The starting design was a 64-residue helical minibinder, modelled against UDP-N-acetylglucosamine diphosphorylase/glucosamine-1-phosphate N-acetyltransferase from the Terrabacteria group (the sequence used may be a single domain of the enzyme). All structures and binding outcomes described here came from computation, and none was measured.

Target sequence: MGPFSRLRPGSVLDDGVRVGTHAEIKNSHIGAGTAIAHFSAVLDSDVGVGANIGAGTVTANFDGLDKHRTEIGDRAQVGSDTILVAPVRVGDDAYTAAGSVITADVPAGSLAVERAEQKIVPGWTERRRGRRKGEDST

Starting binder sequence: HDEEDEFYYIIKQLIKLAAYYADRSKDKEDIREIIRLIFEEIFEDYGNEEMWKIVERELDRLLQ

This is the structural model for those sequences.
């Protein structure tokens, strides 16, 4: 288990689990050989064997009313910076593309991609600087 | 300040989740509550009001 990582109440880590730095694990079962990379929060989750939880992954376990669980299958590949909005199941051998907000189940062997189309605002930096210079109000 | 550096990735993810909800017209107060509750799950005794103020400022900008 890497430095500054916290294994919180209700968690069971099976043999060979690797946990990166600054990871939070609470009320979760982590199957054998699974890797949880840096800066991830794995809350209220059941994770299978040999999965890879990419850096900065967050399981969003509250929906504003109730707490829900996340299920992540065997050999699943959760891309870095994924948000898993519980309740949700990521199937065996499934992938989430980096940066995705996942709100629906991902079938086994599937790739889920959810992120906004890239938007470019040309000249943003210079316009922002100009706005700051002209911020004096009368 | 070390706590802020250690968890800034998670804070960014909380703001991304808030942005996701804002695009779906979820009520501002509901969004703040959801993010606060998840923040507290992650950072319990470890988190502090200083870290929450960082999150709150970003939420204010996002949600107006």
């Amino acid at each position: 288990m890497g430095p500054f990582s916290r294994l919180r109440p209700g968690s069971v880590l099976d043999d060979g689990v690797r946990v990166g730095t600054h990871a939070e694990i609470k009320n979760s079962h982590i199957g054998a050989g699974t890797a949880i990379a840096h800066f991830s929060a794995v809350l209220d989750s059941d994770v299978g064997v040999g999965a890879n939880i990419g850096a900065g992954t967050v399981t969003a376990n509250f929906d504003g009313l109730d707490k829900h669980r996340t299920e992540i299958g065997d050999r699943a590949q959760v891309g870095s910076d994924t948000i898993l909005v519980a309740p949700v199941r990521v199937g065996d051998d499934a992938y989430t593309a980096a940066g995705s907000v996942i709100t629906a189940d991902v079938p086994a062997g599937s790739l889920a991609v959810e992120r906004a189309e890239q938007k470019i605002v040309p000249g943003w930096t210079e316009r922002r600087r100009g706005r700051r210079k002209g911020e004096d109000s009368t | 300040h070390d706590e802020e550096d250690e968890f800034y990735y998670i804070i960014k993810q909380l703001i991304k989740l808030a942005a996701y909800y804002a695009d779906r017209s979820k009520d501002k107060e509901d969004i703040r509550e959801i993010i606060r509750l998840i923040f507290e799950e992650i950072f319990e005794d470890y988190g502090n009001e200083e870290m929450w103020k960082i999150v709150e400022r970003e939420l204010d900008r996002l949600l107006q």

Two of the binder's three helices lay across the target's strands and loops. Helix 1 ran from the target's H22 and F39, past I83, to V101 and T103, with the binder's Q13 and K16 hydrogen bonding to target backbone along the way. Helix 2 rested against the target's A60 to G64 stretch, while the binder's E41 and E44 formed salt bridges in a basic patch made of the target's R8, K26 and K67. Each mutant was built on, and compared with, the best design so far, called the reference.

The first mutant carried L37F, at a helix 2 leucine that leaned on the target's F62. Predicted affinity increased, and the mutant became the reference. The phenylalanine kept F62 and also reached the target's K67, probably because a broad ring could cover more of this loop. Elsewhere, the binder's E41 and Y9 gained hydrogen bonds to the target's N61 and D81, respectively, while its I10 lost touch with the target's F39.

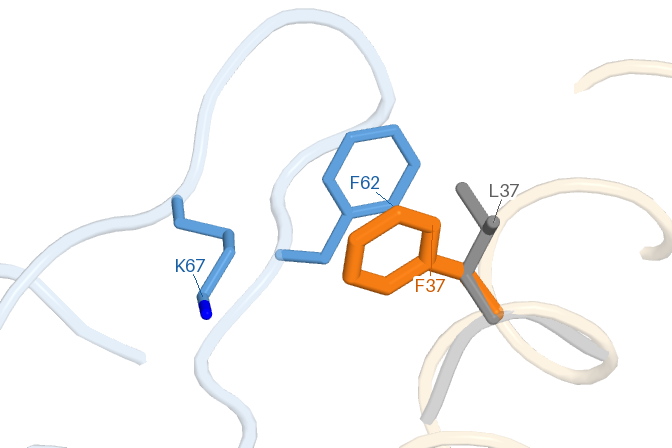
L37F beside the target's F62 and K67, with the old side chain in gray, the new one in orange and target residues in blue. These views use one predicted model apiece and draw its polar contacts as dashes; some don't hold up in repeat predictions, and the text doesn't count them.

Next came D5F with E41T. The binder's D5 had only grazed the target's F39, whereas E41 had salt bridged to the target's K26 and K67 and hydrogen bonded to N61. The result was a predicted loss. F5 found no lasting contact, and T41 touched the target's L43 and made a backbone hydrogen bond to R8 but lacked the glutamate's side-chain interactions. Removing an acid from between two lysines was the likelier cause, though the edits were not separated.

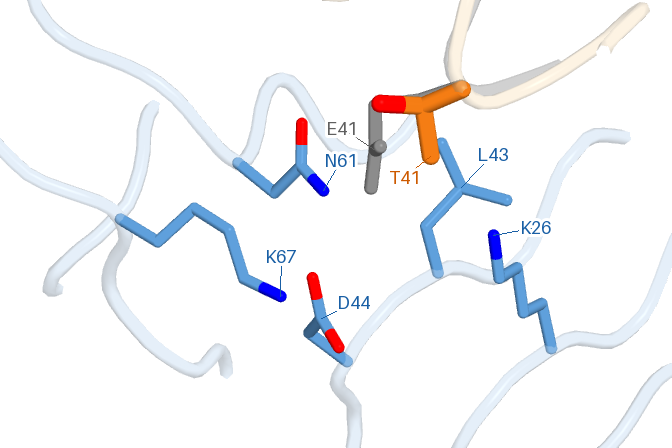
E41T among the target's K26, L43, D44, N61 and K67.

I34L altered a helix 2 residue that sat against the target's D63 and G64. Predicted affinity decreased. Leucine held on to D63 but not G64, suggesting that isoleucine's branch near the backbone fitted this loop better despite the two residues' equal size.

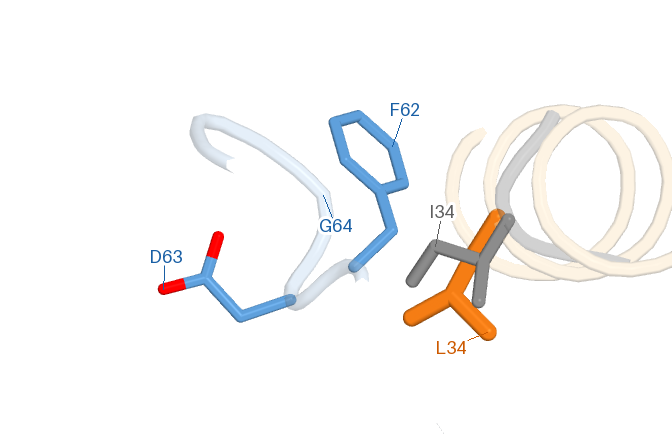
I34L next to the target's F62, D63 and G64.

L17I and Y21F were tried together in helix 1, where L17 touched the target's I83 and Y21 brushed V85. This pair gave a predicted loss. I17 added the target's A60 and F21 made only faint contact with F62 and V85, while the binder's Y20 and R24 both let go of the target's E114. A small shift of the helix may have cost more than the new packing returned.

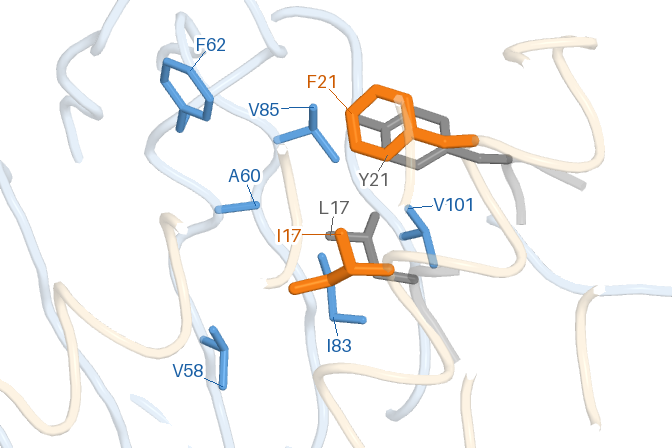
L17I and Y21F facing the target's V58, A60, F62, I83, V85 and V101.

Another mutant combined D5K, at the fringe of the target's F39, with Y46M, at a loop residue lying against the target's R6. Predicted affinity stayed about level, so the reference was retained. K5 remained marginal, M46 still met R6, and the binder's I42 added a backbone hydrogen bond to that arginine. An aromatic ring did not appear essential for covering R6.

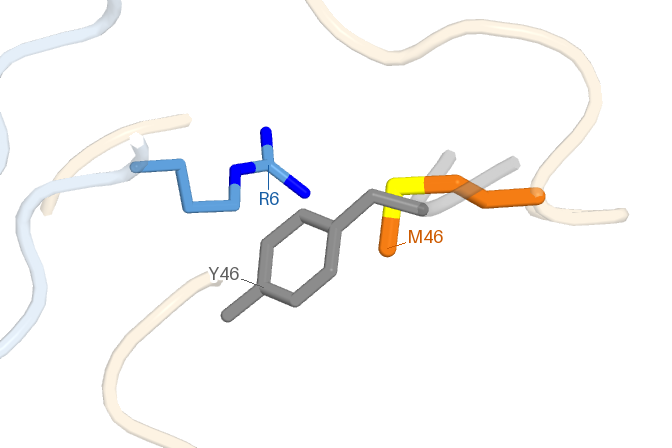
Y46M by the target's R6, with the old binder laid onto the new pose.

L17P was paired with I42K. The binder's L17 had rested on the target's I83, and I42 had touched A41 and bonded through its backbone to R8. A large predicted loss followed. The complex could not be modelled reliably, so no new contacts could be read. Proline may have disrupted helix 1, and lysine would have brought a charge into a largely nonpolar spot near the target's R8; either could have been enough.

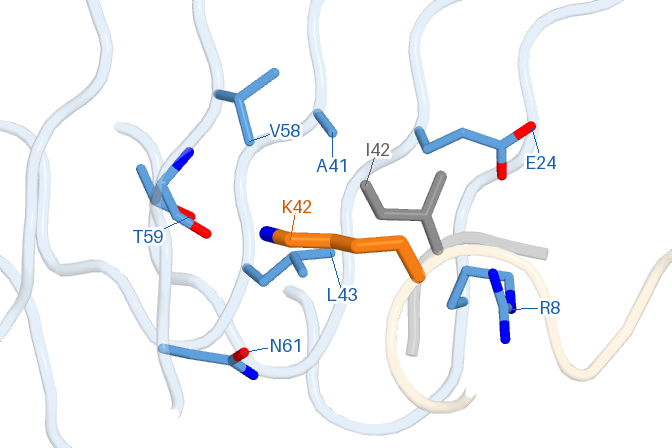
I42K near the target's R8, E24, A41, L43 and V58, with the mutant laid onto the earlier design's pose.

E6F and Y9R changed the early turns of helix 1. The binder's E6 had hydrogen bonded to the target's H22 and touched F39 but lay close to the like-charged E24; Y9 had touched F39 and G56 and hydrogen bonded to D81. The pair produced a predicted gain and was carried forward. F6 lay against the target's H22, E24 and F39 with no charge conflict. R9 kept F39 and G56, hydrogen bonded to the backbone of A55 and formed a salt bridge with D81. Both plausibly helped by suiting the target's acidic side chains better, but their shares were unknown.

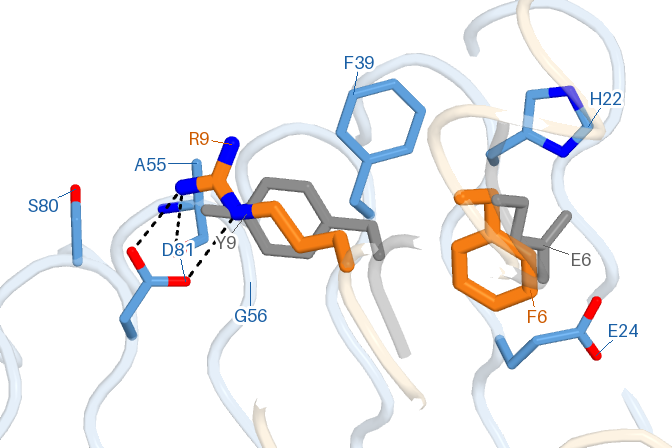
E6F and Y9R with the target's H22, E24, F39, A55, G56 and D81.

The following mutant joined E33K, at a residue that skimmed the target's F62 and G64, with M51L, in helix 3 away from the interface. Predicted affinity increased again, making this the reference. K33 lay along the target's F62 and hydrogen bonded to the backbone of G64, and the binder's Y46 gained a hydrogen bond to the target's E24. Lysine's long chain and terminal amine seemed well suited to this loop. L51 stayed out of contact, although an effect through the binder's fold could not be excluded.

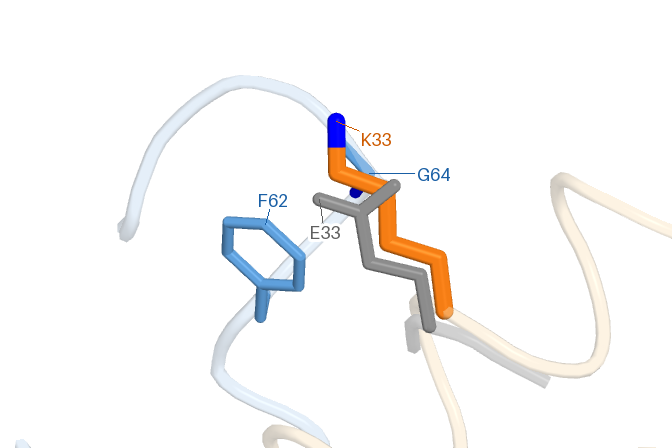
E33K alongside the target's F62 and G64.

D30V replaced a helix 2 residue with no persistent target contact. The prediction hardly moved. Valine did not engage the target either, which probably explained the indifference.

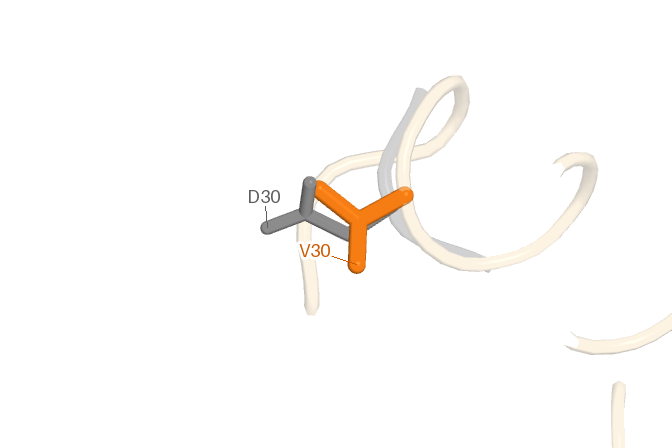
D30V, with no target residue near enough to be drawn.

F6Y and I38Y introduced tyrosines where the binder's F6 had covered the target's H22, E24 and F39 and I38 had touched A60. Predicted affinity decreased sharply. Y6 lost E24, and Y38 extended to the target's N61, while hydrogen bonds from the binder's E41 to N61 and from its I42 to the target's R8 disappeared. The bulky ring at 38 may have crowded helix 2 out of position, though the added hydroxyl at 6 could also have contributed.

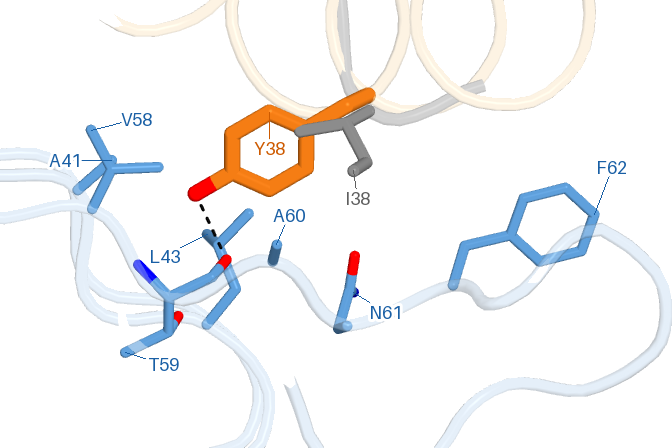
I38Y amid the target's A41, L43, V58, A60, N61 and F62.

Y20H changed a helix 1 tyrosine that touched the target's V101, T103 and E114 and hydrogen bonded to T103. There was no clear predicted gain or loss. Histidine retained only V101, implying that the tyrosine's other contacts added little.

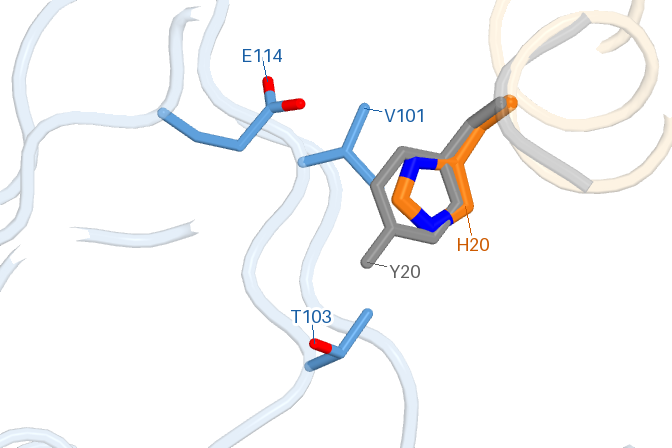
Y20H opposite the target's V101, T103 and E114.

D2G and Q64S lay at the binder's two ends, with D2 just reaching the target's H22 and F39 and Q64 making no stable contact. Predicted affinity was essentially unchanged. G2 and S64 were equally uninvolved, as might be expected so near the termini.

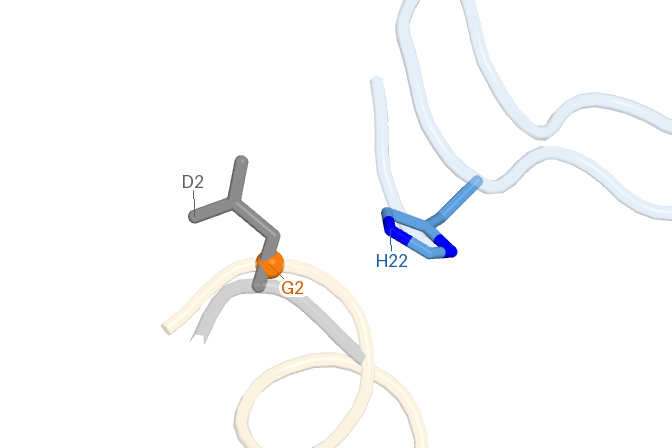
D2G near the target's H22.

D2G was then combined with Y20H, replacing both the peripheral aspartate and the tyrosine over the target's V101, T103 and E114. This mutant also matched the reference in predicted affinity. G2 stayed at the margin and H20 touched V101 and T103, so the tyrosine's hydrogen bond again looked dispensable.

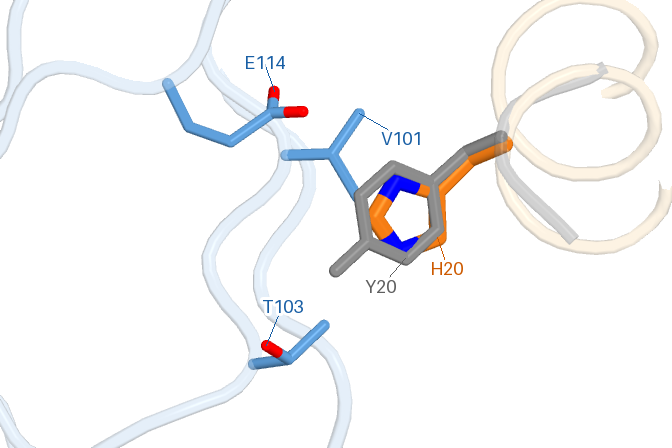
Y20H with the target's V101, T103 and E114.

Y20N changed that same tyrosine, together with I42V at the residue that touched the target's A41 and bonded through its backbone to R6 and R8. The predicted effect was negligible. N20 kept V101 and hydrogen bonded to E114, while V42 kept A41 and the bond to R8. Some neighbouring polar contacts rearranged, including the loss of the salt bridge between the binder's R24 and the target's E114. Valine probably preserved enough of isoleucine's branched, nonpolar character.

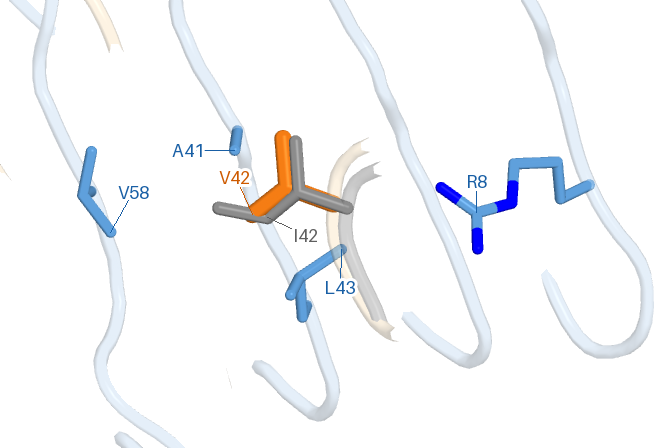
I42V beside the target's R8, A41, L43 and V58.

D5R reversed the charge of a residue that by then rested on the target's F39. Predicted affinity held steady. Arginine only brushed the ring, and like the earlier lysine it suggested that charge mattered little here.

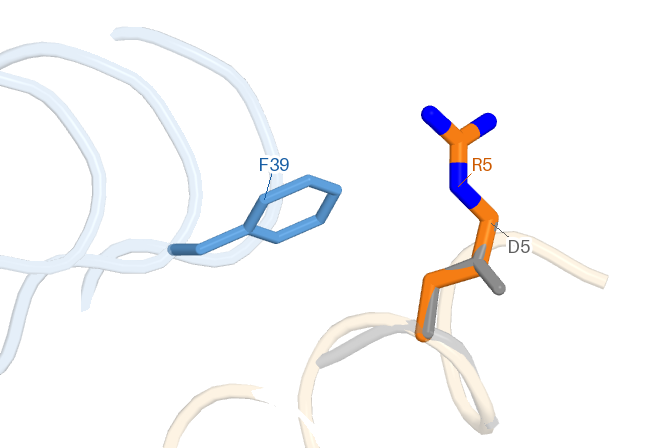
D5R next to the target's F39.

F6R and I34K put positive charges in place of the phenylalanine over the target's H22, E24 and F39 and the isoleucine against D63 and G64. The outcome was a predicted loss. The binder's R6 kept only H22 and formed no salt bridge with E24, whereas K34 still touched D63 and G64. Lost aromatic packing was a plausible cause, but position 34 had already proved sensitive and may have shared the blame.

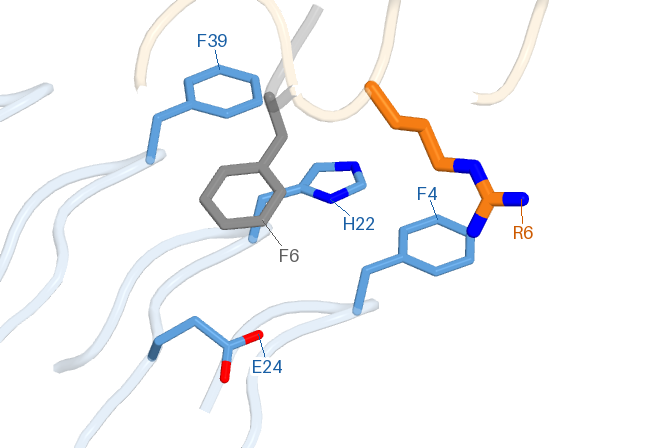
F6R by the target's F4, H22, E24 and F39.

Y20H, at the tyrosine facing the target's V101, T103 and E114, was also tested with E58D, at a helix 3 residue clear of the target. Predicted affinity remained much the same. H20 touched V101 and T103 and D58 made no contact, consistent with both positions being tolerant.

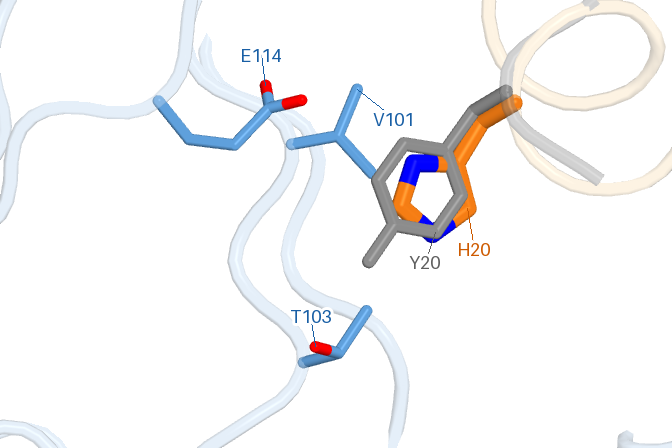
Y20H against the target's V101, T103 and E114.

F37Q and E41K replaced the ring lying on the target's F62 and K67 and the glutamate that bridged K26 and K67. Predicted affinity decreased. Q37 kept only F62, and K41 touched the target's K26 and L43 and bonded to K26 through backbone, but the salt bridges were gone. The binder's I42 and E44 also lost their bonds to the target's R8. Placing a lysine in this basic patch probably hurt, as may the removal of the ring.

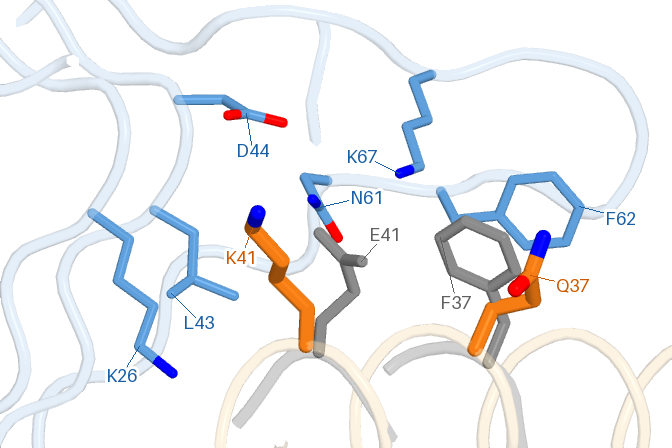
F37Q and E41K among the target's K26, L43, D44, N61, F62 and K67.

The best design overall was the reference reached with E33K and M51L, which also carried L37F, E6F and Y9R. It showed a large predicted gain over the start, and its interface was modelled with confidence.

Final binder sequence: HDEEDFFYRIIKQLIKLAAYYADRSKDKEDIRKIIRFIFEEIFEDYGNEELWKIVERELDRLLQ

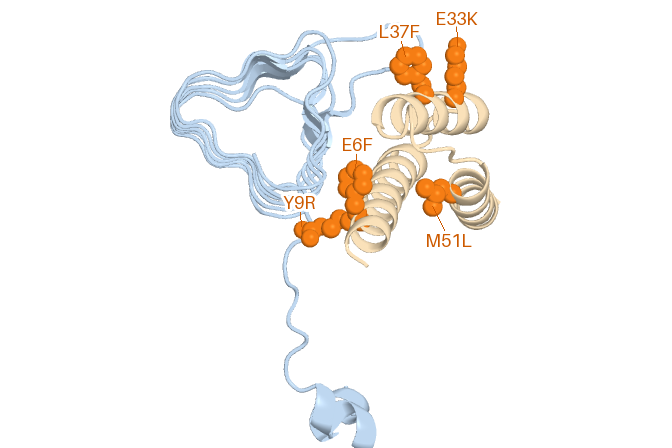
The final complex, with the target in pale blue, the binder in pale orange and side chains that differ from the start as orange spheres.

On helix 1, the predictions favored phenylalanine at binder position 6 over the target's H22 and F39, together with arginine at 9 to pair with D81. The binder's Q13 and K16 bonded to target backbone in both the starting and final designs but were never varied, and leucine remained the preferred residue at 17, against the target's I83. On helix 2, the favored set was lysine at 33, isoleucine at 34 and phenylalanine at 37 along the target's F62 to K67 loop, a compact nonpolar residue at 38, glutamate at 41 between the target's K26 and K67, and isoleucine or valine at 42. Binder positions 2, 5, 20, 30, 46, 58 and 64 accepted substitutions with little predicted effect. The changes to avoid, mostly judged from paired edits, were proline within helix 1, losing the acid at 41, lysine at 42, a bulky ring at 38, and replacing F6 or I34, even with a close relative.